Client: The target is a LuxR family transcriptional regulator from Chitinophagaceae, the kind of protein that typically binds DNA through a helix-turn-helix domain.
Target sequence: MQTTATNRIETSLSSLSPREVEILYWIAEGKGSKEIAATLHLSVHTVQKHTKNIYRKLDVHNKIEALNKTKWLIASLYRNRN
The binder is an antibody Fv with a heavy and a light chain.
Starting design: VH: EVQLVESGGGLVQPGGSLRLSCAASGFTSNDDTMNWVRQAPGKGLEWVANIFSRPPLTYYVDSVRGRFTISRDNAKNSLYLQMNSLRAEDTAVYYCARLEYYDDGDDDTEYIYWGQGTLVTVSS VL: DIQMTQSPSTLSASVGDRVTITCRASQSVSSSLAWYQQKPRKAPKLLIYKASSLESGVPSRFSGSGSGTEFTLTISSLQPDDFATYYCQQTEYVEWTFGGGTKVEIK

Co-folded model of the target and the binder:
Amino acid sequence: MQTTATNRIETSLSSLSPREVEILYWIAEGKGSKEIAATLHLSVHTVQKHTKNIYRKLDVHNKIEALNKTKWLIASLYRNRN
Amino acid sequence: EVQLVESGGGLVQPGGSLRLSCAASGFTSNDDTMNWVRQAPGKGLEWVANIFSRPPLTYYVDSVRGRFTISRDNAKNSLYLQMNSLRAEDTAVYYCARLEYYDDGDDDTEYIYWGQGTLVTVSS
Amino acid sequence: DIQMTQSPSTLSASVGDRVTITCRASQSVSSSLAWYQQKPRKAPKLLIYKASSLESGVPSRFSGSGSGTEFTLTISSLQPDDFATYYCQQTEYVEWTFGGGTKVEIK
Repeated sequence: MQTTATNRIETSLSSLSPREVEILYWIAEGKGSKEIAATLHLSVHTVQKHTKNIYRKLDVHNKIEALNKTKWLIASLYRNRN
Repeated sequence: EVQLVESGGGLVQPGGSLRLSCAASGFTSNDDTMNWVRQAPGKGLEWVANIFSRPPLTYYVDSVRGRFTISRDNAKNSLYLQMNSLRAEDTAVYYCARLEYYDDGDDDTEYIYWGQGTLVTVSS
Repeated sequence: DIQMTQSPSTLSASVGDRVTITCRASQSVSSSLAWYQQKPRKAPKLLIYKASSLESGVPSRFSGSGSGTEFTLTISSLQPDDFATYYCQQTEYVEWTFGGGTKVEIK
């Protein structure tokens, strides 16, 4: 309860690196590690390393939890773009 | 070999508009984040905005939100900054900065390329 | 916001001196820190990236160290060309922040 609301507030995209924001975006588009690696011209190992860092920074354990924490953030990004 | 060249700076009155451009050449990757950074006369450096390559997500510093629009044309390797409702405090040299990452097997190493800047003066 | 506190703001030194400039981040930026040299009316020139990697063409008297929240730029033996203003910059987060600068002046 308290932890979930606090985590949403604390999981702004500004707490991630620019690379982590890119990778999180493609995760949200449903791409797997191999597809993200091809899209961003990275090794699969590097993508997986970034994904682990994203999950650690968001305090989640899998893709679905990461996306649940960040859906309000995507809406906020759209408003900030004007 | 690689180069970033800004253009479009000039003198403009408060409330006016100006469009800056940055032409990138010699880069072989589309895996980049483009940025605008400014420096007011006699002051330090301030990040203004960025835009990701794919998708073209954008972020802005609060002082320019709603007035400035960053955009890019990947086919032309060009970055733009549309500046509207300009204020005296927007007076600065504006730099184009390109953030790239290089994968060396296990780590993503970040690297930033800078242009030489274009001067924007907002004055009556 | 990540604040970058750079010190000193000004230092006076002689040719041949060892110069150390420090940069402190308000929270960890890992090794995502760059150092720049800027001369009047010129663009910033990259010296160090990723905290300790020397940019191509930069003299080896420049070195960077640190990680997390504490970083240093060292000039082992100051040369006449090194009198300039130096900035640190974090790139660990989407919104970049810069230190306030250190002006290195002739004593």
How does it sit on the target?

Consultant: Mostly through its heavy chain. Residues are numbered sequentially along each chain, not by an antibody scheme. In the second heavy-chain loop, F52 lies against target P18 and V21, R54 against W26, P55 against Y25, and Y59 against L13. The third heavy loop is rich in acids: D107 forms a salt bridge with target K49 and D108 one with R19, while Y101 also rests on R19. In the first loop, D31 pairs with R19 but has the like-charged E22 nearby. The light chain adds E92, in a salt bridge with target K57, and Y93, against S15.

Everything here, structures and outcomes alike, is computed: a structure prediction model's view of the interface sets each verdict, and no laboratory measurement stands behind it.

Client: The first variant combines heavy T58L, heavy Y101E and light E92K. What happens?

Consultant: The modelled interaction gets much weaker, so the starting design remains the working design. The model no longer settles on a reliable placement, so there are no new contacts to read. Before the change, heavy T58 has no steady contact, heavy Y101 rests on target R19, and light E92 pairs with K57. Putting a lysine opposite K57 swaps attraction for repulsion, which probably hurts, but the three replacements can't be separated.

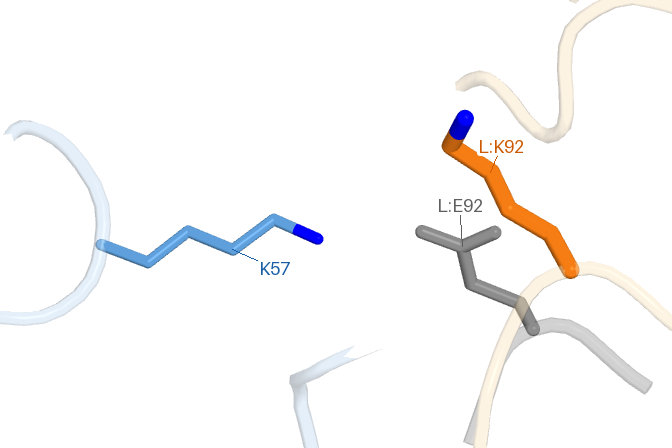
Light E92K, with the old side chain in gray, the new one in orange and target residue K57 in blue. Throughout, dashed lines are the polar contacts of just the one model drawn; the discussion ignores those that don't recur across predictions.

Client: What about heavy T33F, in the first loop?

Consultant: The modelled interaction gets stronger, and T33F is carried forward. Threonine only grazes target P18; phenylalanine packs against it. The likely reason is that a large aromatic ring offers the proline more nonpolar surface. The predicted pose also shifts: heavy R54 now reaches Y25 as well as W26, and P55 touches V21 and W72 along with Y25. Heavy D31 gives up its salt bridge with R19, evidently a tolerable loss.

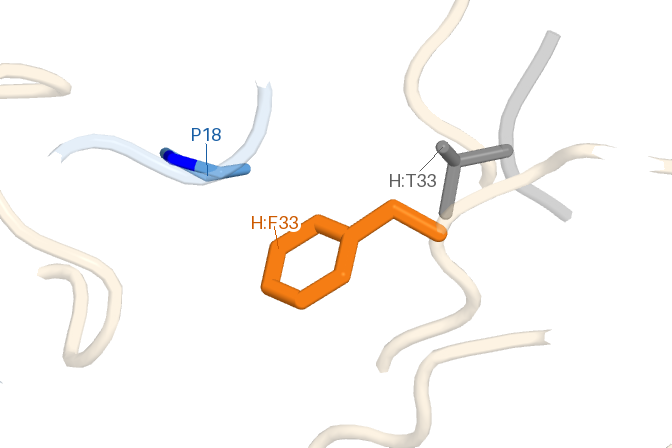
Heavy T33F beside target residue P18.

Client: And heavy G105Q, in the third loop?

Consultant: The modelled interaction is essentially unchanged, and the working design keeps G105. Glycine makes only slight contact with target S43, and glutamine finds no steady partner. A few contacts disappear elsewhere, including the hydrogen bonds from the side chains of heavy Y59 and D103 to the target's backbone at E10 and S43. The likely reading is that position 105 contributes little through its side chain.

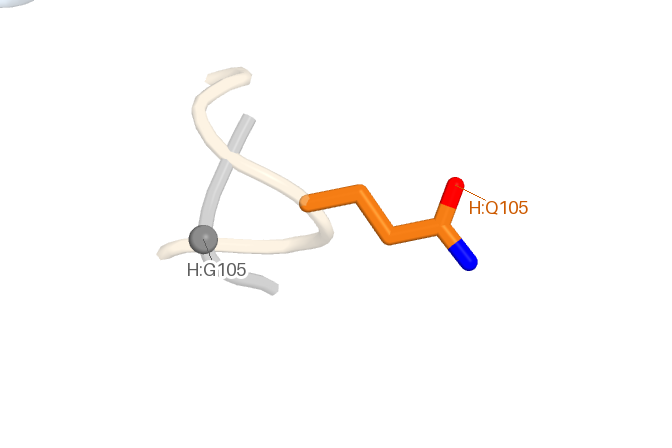
Heavy G105Q, with no target residue close enough to be drawn.

Client: Take heavy Y59R, at the far end of the second loop.

Consultant: This variant weakens the modelled interaction, so Y59 stays. The tyrosine packs on target E10 and hydrogen-bonds to its backbone, whereas the arginine only brushes L13. Arginine can form hydrogen bonds too, but it has no aromatic ring, and that may be what is missed. Neighbouring contacts thin out as well: heavy R54 leaves Y25, and P55 leaves V21 and W72.

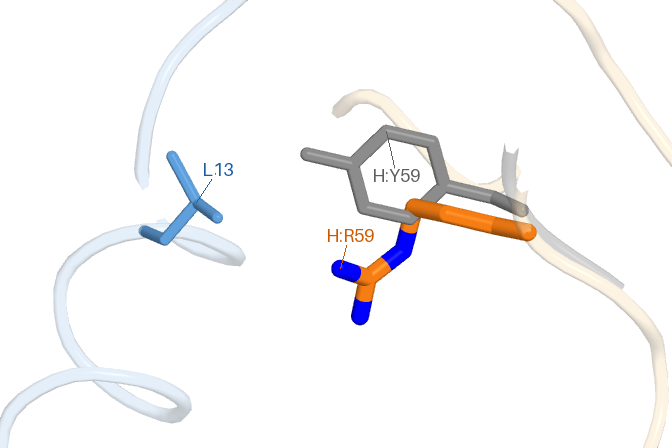
Heavy Y59R beside target residue L13.

Client: Now three replacements in the second loop: heavy F52A, P55D and L57M.

Consultant: Together they make the modelled interaction much weaker, and none is kept. F52 packs on target P18 and V21, and P55 on V21, Y25 and W72; their replacements, alanine and aspartate, hold no steady contact. Heavy M57 moves from I9 and E10 to L77. New salt bridges do appear, heavy D31 with R19, heavy R54 with E22 and light E92 with R56, but they don't rescue the prediction. A plausible reason is the loss of nonpolar bulk, though the share of each replacement is unknown.

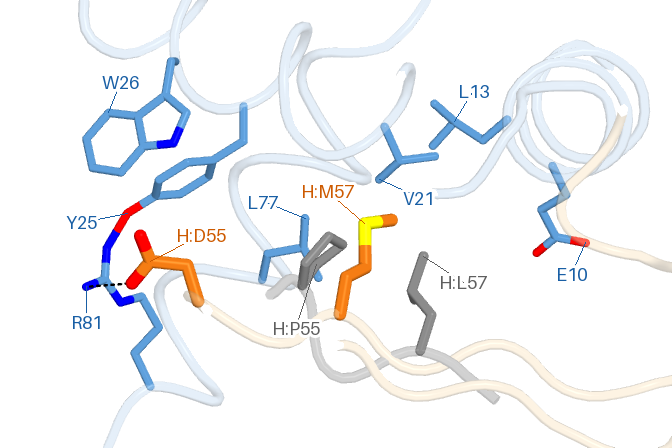
Heavy P55D and L57M among target residues E10, L13, V21, Y25, W26, L77 and R81.

Client: On the light chain, what does Y93F do?

Consultant: Essentially nothing: the modelled interaction holds level, and Y93 stays. Both side chains pack on target S15. Since the two differ only by a hydroxyl group, that group probably matters little here.

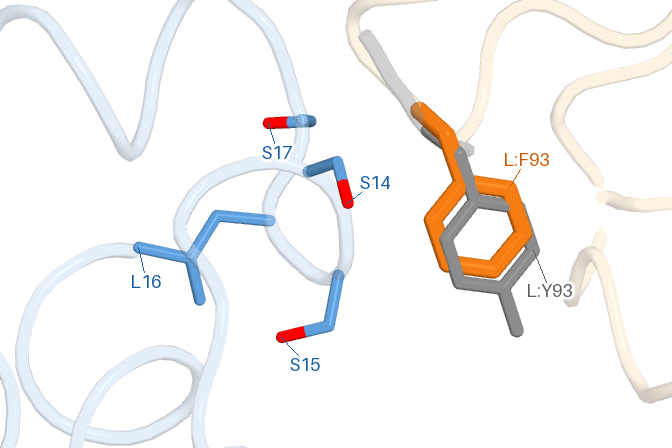
Light Y93F near target residues S14, S15, L16 and S17.

Client: Back to the second heavy loop, with P55I alone.

Consultant: There is no real change in the modelled interaction, and the working design keeps P55. Proline touches target V21, Y25 and W72; isoleucine touches E22, Y25 and W26. One nonpolar side chain seems able to stand in for the other. The surroundings rearrange without a net effect: heavy D31 regains its salt bridge with R19, while R54 lets go of Y25 and W26.

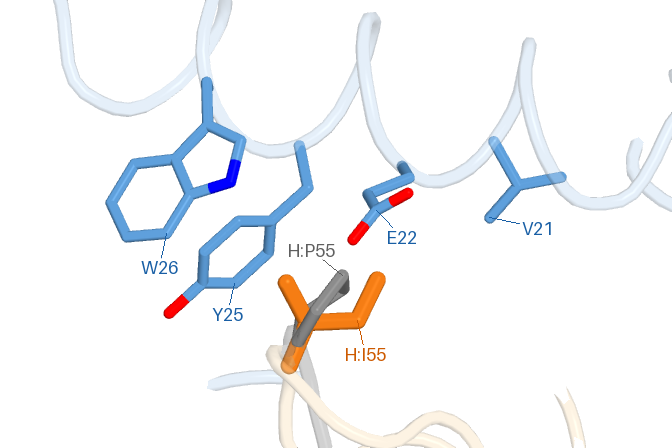
Heavy P55I near target residues V21, E22, Y25 and W26.

Client: What if heavy D107, in the third loop, becomes proline?

Consultant: D107P leaves the modelled interaction weaker and is set aside. The aspartate holds target K49 in a salt bridge; the proline has no steady contact. Proline carries no charge, so it can't replace that attraction. Neighbouring heavy D106 picks up a salt bridge with K49, yet this doesn't make up the difference, and heavy P55 loses V21 and W72.

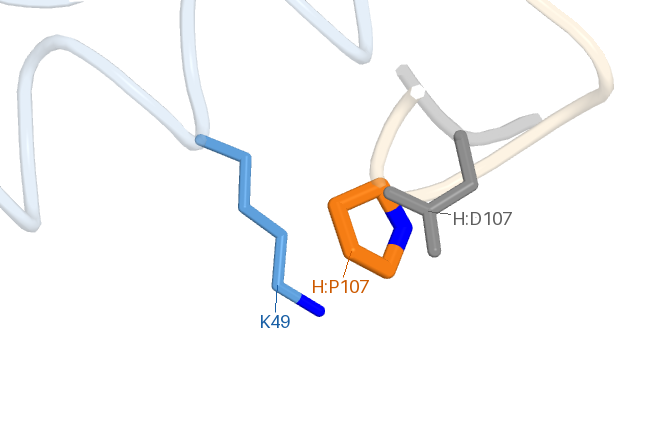
Heavy D107P beside target residue K49.

Client: Next is heavy Y101F, a small change in the third loop.

Consultant: Small as it is, it makes the modelled interaction weaker, so Y101 stays. Both rings pack on target R19, but the tyrosine also hydrogen-bonds to R19's backbone. Phenylalanine has no hydroxyl and can't do that, which may be the reason. The pose shifts too, with heavy R54 losing Y25 and W26 and ending up near the like-charged R19.

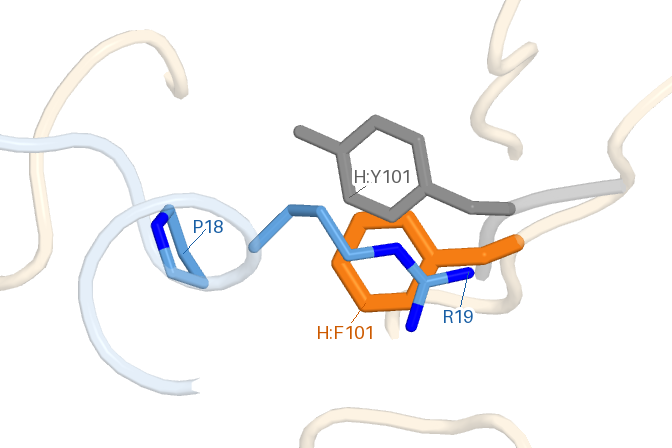
Heavy Y101F near target residues P18 and R19.

Client: Would an acid suit that place better, as heavy Y101D?

Consultant: No, the modelled interaction gets much weaker, and Y101 is retained. Opposite charge to R19 might look attractive on paper, but the model finds no dependable pose for this variant. Aspartate is small and has no ring to lay against R19, which probably costs more than its charge could return.

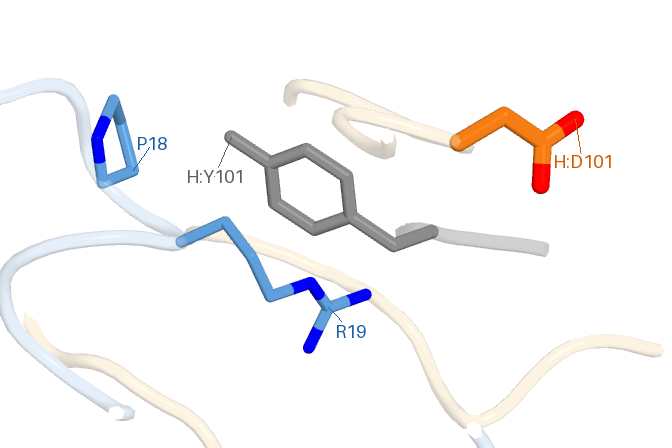
Heavy Y101D near target residues P18 and R19.

Client: Heavy position 33 now holds phenylalanine. What does F33Y do?

Consultant: It leaves the modelled interaction about where it was, so F33 stays. Tyrosine keeps the packing on target P18 and adds a hydrogen bond to E22. That gain may be offset by losses elsewhere, among them heavy Y59's hydrogen bond to the backbone of E10 and a backbone hydrogen bond between light E92 and S17.

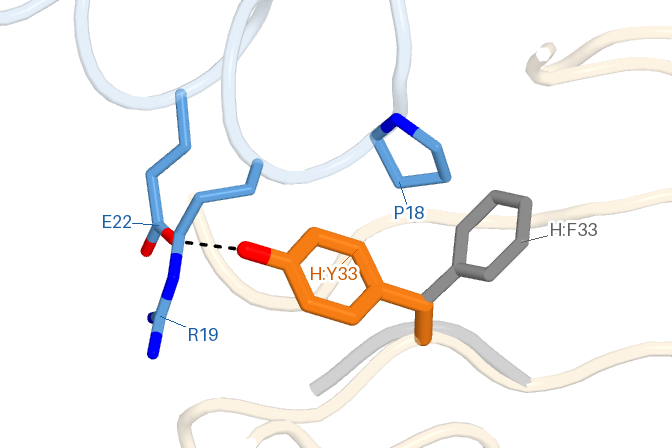
Heavy F33Y near target residues P18, R19 and E22.

Client: Another set of three: heavy D31N, R54P and P56S.

Consultant: The modelled interaction gets stronger, and all three are carried forward together. D31 barely meets target E22, while N31 packs on L40 and hydrogen-bonds to its backbone. R54 lies on Y25 and W26; P54 covers both and E22 as well. S56 makes only slight contact with Y25, where P56 has none. Heavy P55 loses its contacts with V21, Y25 and W72, but heavy L57 now reaches Y25. Removing D31's charge from beside acidic E22 may help, though nothing here shows which replacement deserves the credit.

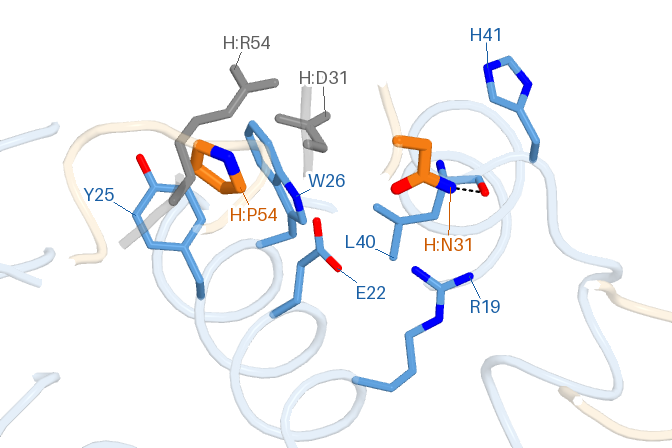
Heavy D31N and R54P among target residues R19, E22, Y25, W26, L40 and H41.

Client: Starting from those, what do heavy N31K, F33L and S56D do together?

Consultant: They weaken the modelled interaction, and the working design stays as it is. K31 loses N31's packing and hydrogen bond at target L40 and only skims E22, T39 and H41. L33 still packs on P18, and D56 makes slight contact with Y25 and L77. Elsewhere, heavy D62 loses a salt bridge with R8. The loss of N31's hydrogen bond is a reasonable suspect, but the variant doesn't isolate it.

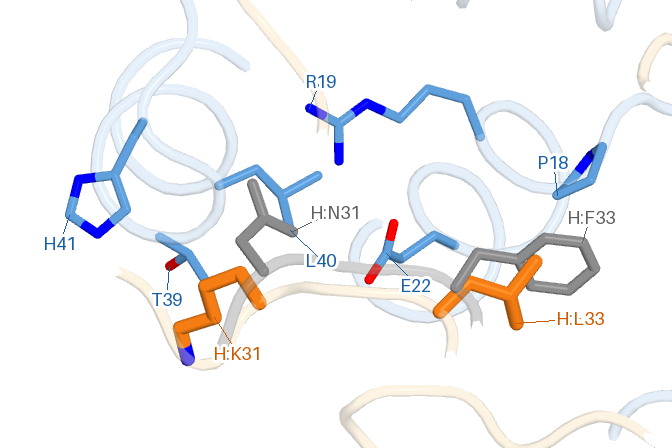
Heavy N31K and F33L among target residues P18, R19, E22, T39, L40 and H41.

Client: Heavy E100Q is a single replacement in the third loop. How does it fare?

Consultant: The modelled interaction gets stronger, and Q100 joins the working design. The contacts don't explain it: neither glutamate nor glutamine steadily touches the target. Nearby, heavy D108 gains packing on L42 while D103 loses its contacts with T46, a mixed exchange that settles nothing.

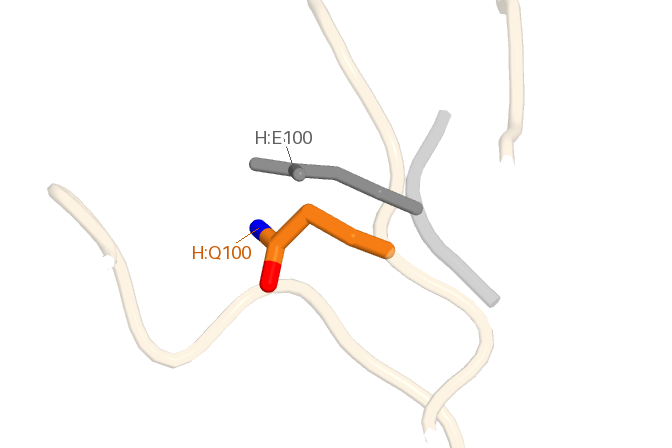
Heavy E100Q, with no target residue close enough to be drawn.

Client: Try heavy position 59 again, this time as Y59M.

Consultant: The modelled interaction becomes much weaker, so Y59 remains. In the current pose the tyrosine packs on target R8 and I9 and hydrogen-bonds to E10; methionine packs on L13 instead. Methionine is nonpolar but has neither ring nor hydroxyl, which probably explains part of the drop. Next door, heavy Y60 also loses its packing and backbone hydrogen bond at N7.

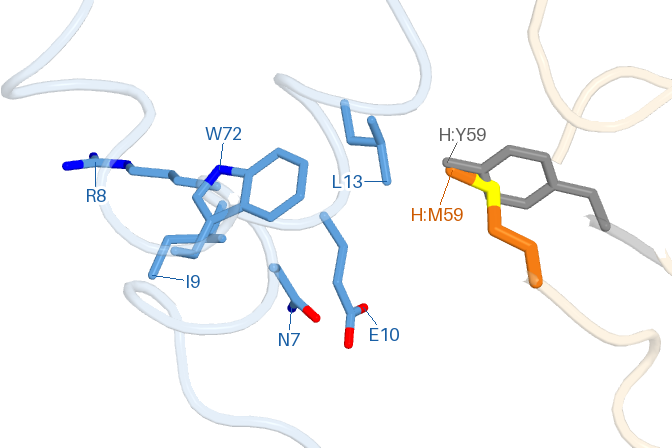
Heavy Y59M among target residues N7, R8, I9, E10, L13 and W72.

Client: Now heavy F52L and Y59G, joined by light Y93M.

Consultant: This variant has a much weaker modelled interaction and is not kept. Heavy L52 touches the same target residues as F52, namely P18, V21 and E22, and light M93 still packs on S15, adding S14. G59, by contrast, has no steady contact, and heavy Y60 and D62 lose theirs with N7 and R8. Glycine's lack of a side chain is the likeliest cause, but the other two replacements can't be cleared.

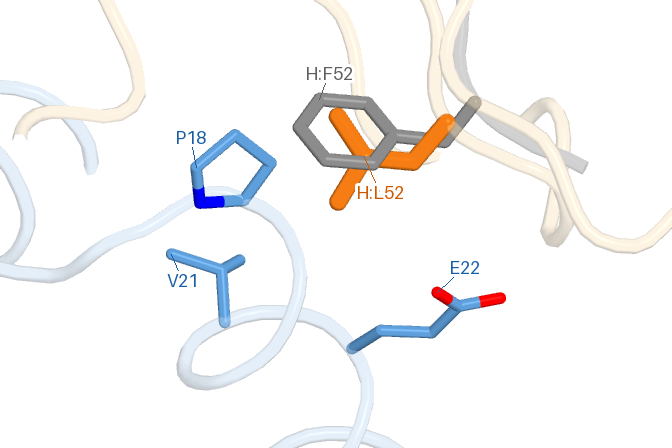
Heavy F52L near target residues P18, V21 and E22.

Client: Does heavy Y101F behave the same way in the current working design?

Consultant: Not quite: this time the modelled interaction is practically unchanged, though Y101 is still kept. Both side chains pack on target R19. In this pose the tyrosine shows no hydrogen bond to R19's backbone, so there is probably less for phenylalanine to lose. The same replacement can matter in one pose and not in another.

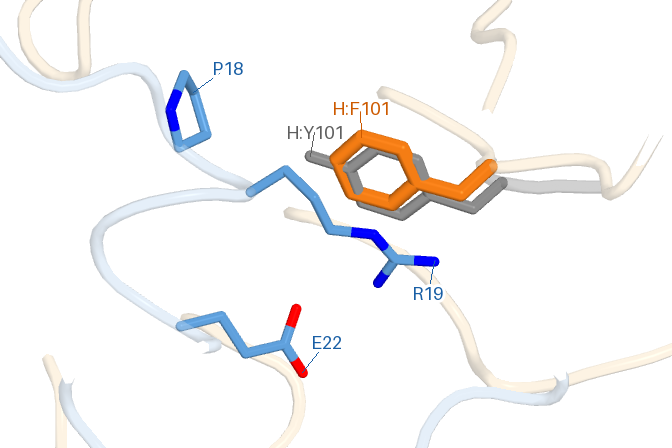
Heavy Y101F near target residues P18, R19 and E22.

Client: What about heavy N31E, F52L and Y101M together?

Consultant: The modelled interaction gets much weaker, and none of them is adopted. N31 hydrogen-bonds to target R19 and to the backbone of L40; E31 instead packs on L40 and hydrogen-bonds to H41. L52 keeps V21 and E22 but loses P18, while M101 still packs on R19. Heavy Y59 also lets go of R8 and I9. Losing two aromatic rings at once may be costly, though the blame can't be divided.

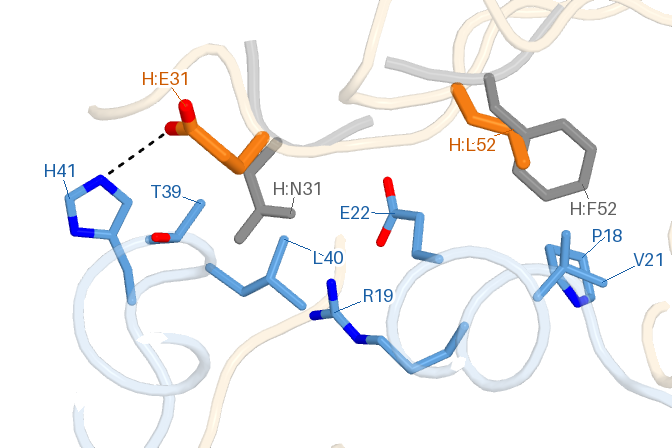
Heavy N31E and F52L among target residues P18, R19, V21, E22, T39, L40 and H41.

Client: Which design comes out on top?

Consultant: The working design after E100Q, with no later replacement adopted. It differs from the start by heavy D31N+T33F+R54P+P56S+E100Q, and its modelled interaction is much stronger than the starting design's.
Final design: VH: EVQLVESGGGLVQPGGSLRLSCAASGFTSNNDFMNWVRQAPGKGLEWVANIFSPPSLTYYVDSVRGRFTISRDNAKNSLYLQMNSLRAEDTAVYYCARLQYYDDGDDDTEYIYWGQGTLVTVSS VL: DIQMTQSPSTLSASVGDRVTITCRASQSVSSSLAWYQQKPRKAPKLLIYKASSLESGVPSRFSGSGSGTEFTLTISSLQPDDFATYYCQQTEYVEWTFGGGTKVEIK

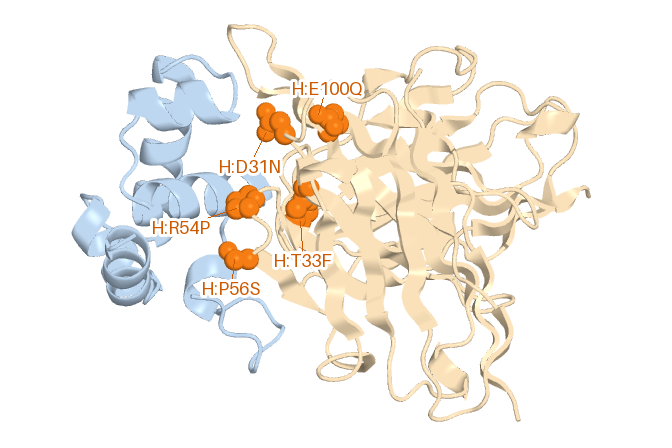
The whole final complex, with the target in pale blue, the binder in pale orange and the side chains that differ from the start as orange spheres.

Client: So what does this target want from a binder?

Consultant: The predictions favor aromatic side chains at a few heavy-chain positions. At 33, phenylalanine or tyrosine suits target P18. At 59, tyrosine serves the stretch from R8 to E10; arginine and methionine each weaken the prediction alone, and glycine does so in company. At 101, a ring against R19 is favored and aspartate is a poor substitute, while the value of tyrosine's hydroxyl depends on the pose. F52 covers P18 and V21, but it is replaced only alongside other residues, so its own weight is uncertain.

Around Y25 and W26, nonpolar side chains look suitable: proline or isoleucine at heavy 55, and proline at 54, although P54 arrives together with N31 and S56. Asparagine at 31 can bond near L40; lysine and glutamate there appear only in weaker combinations.

Charge should match the target's basic residues. Heavy D107 is worth keeping for K49, and D108, never varied, pairs with R19. Light E92 pairs with K57, so a lysine there is best avoided, even if its effect is never isolated. Light 93 accepts tyrosine or phenylalanine against S15. The benefit of Q100 remains unexplained, and is a reminder that a contact list doesn't capture everything the model responds to.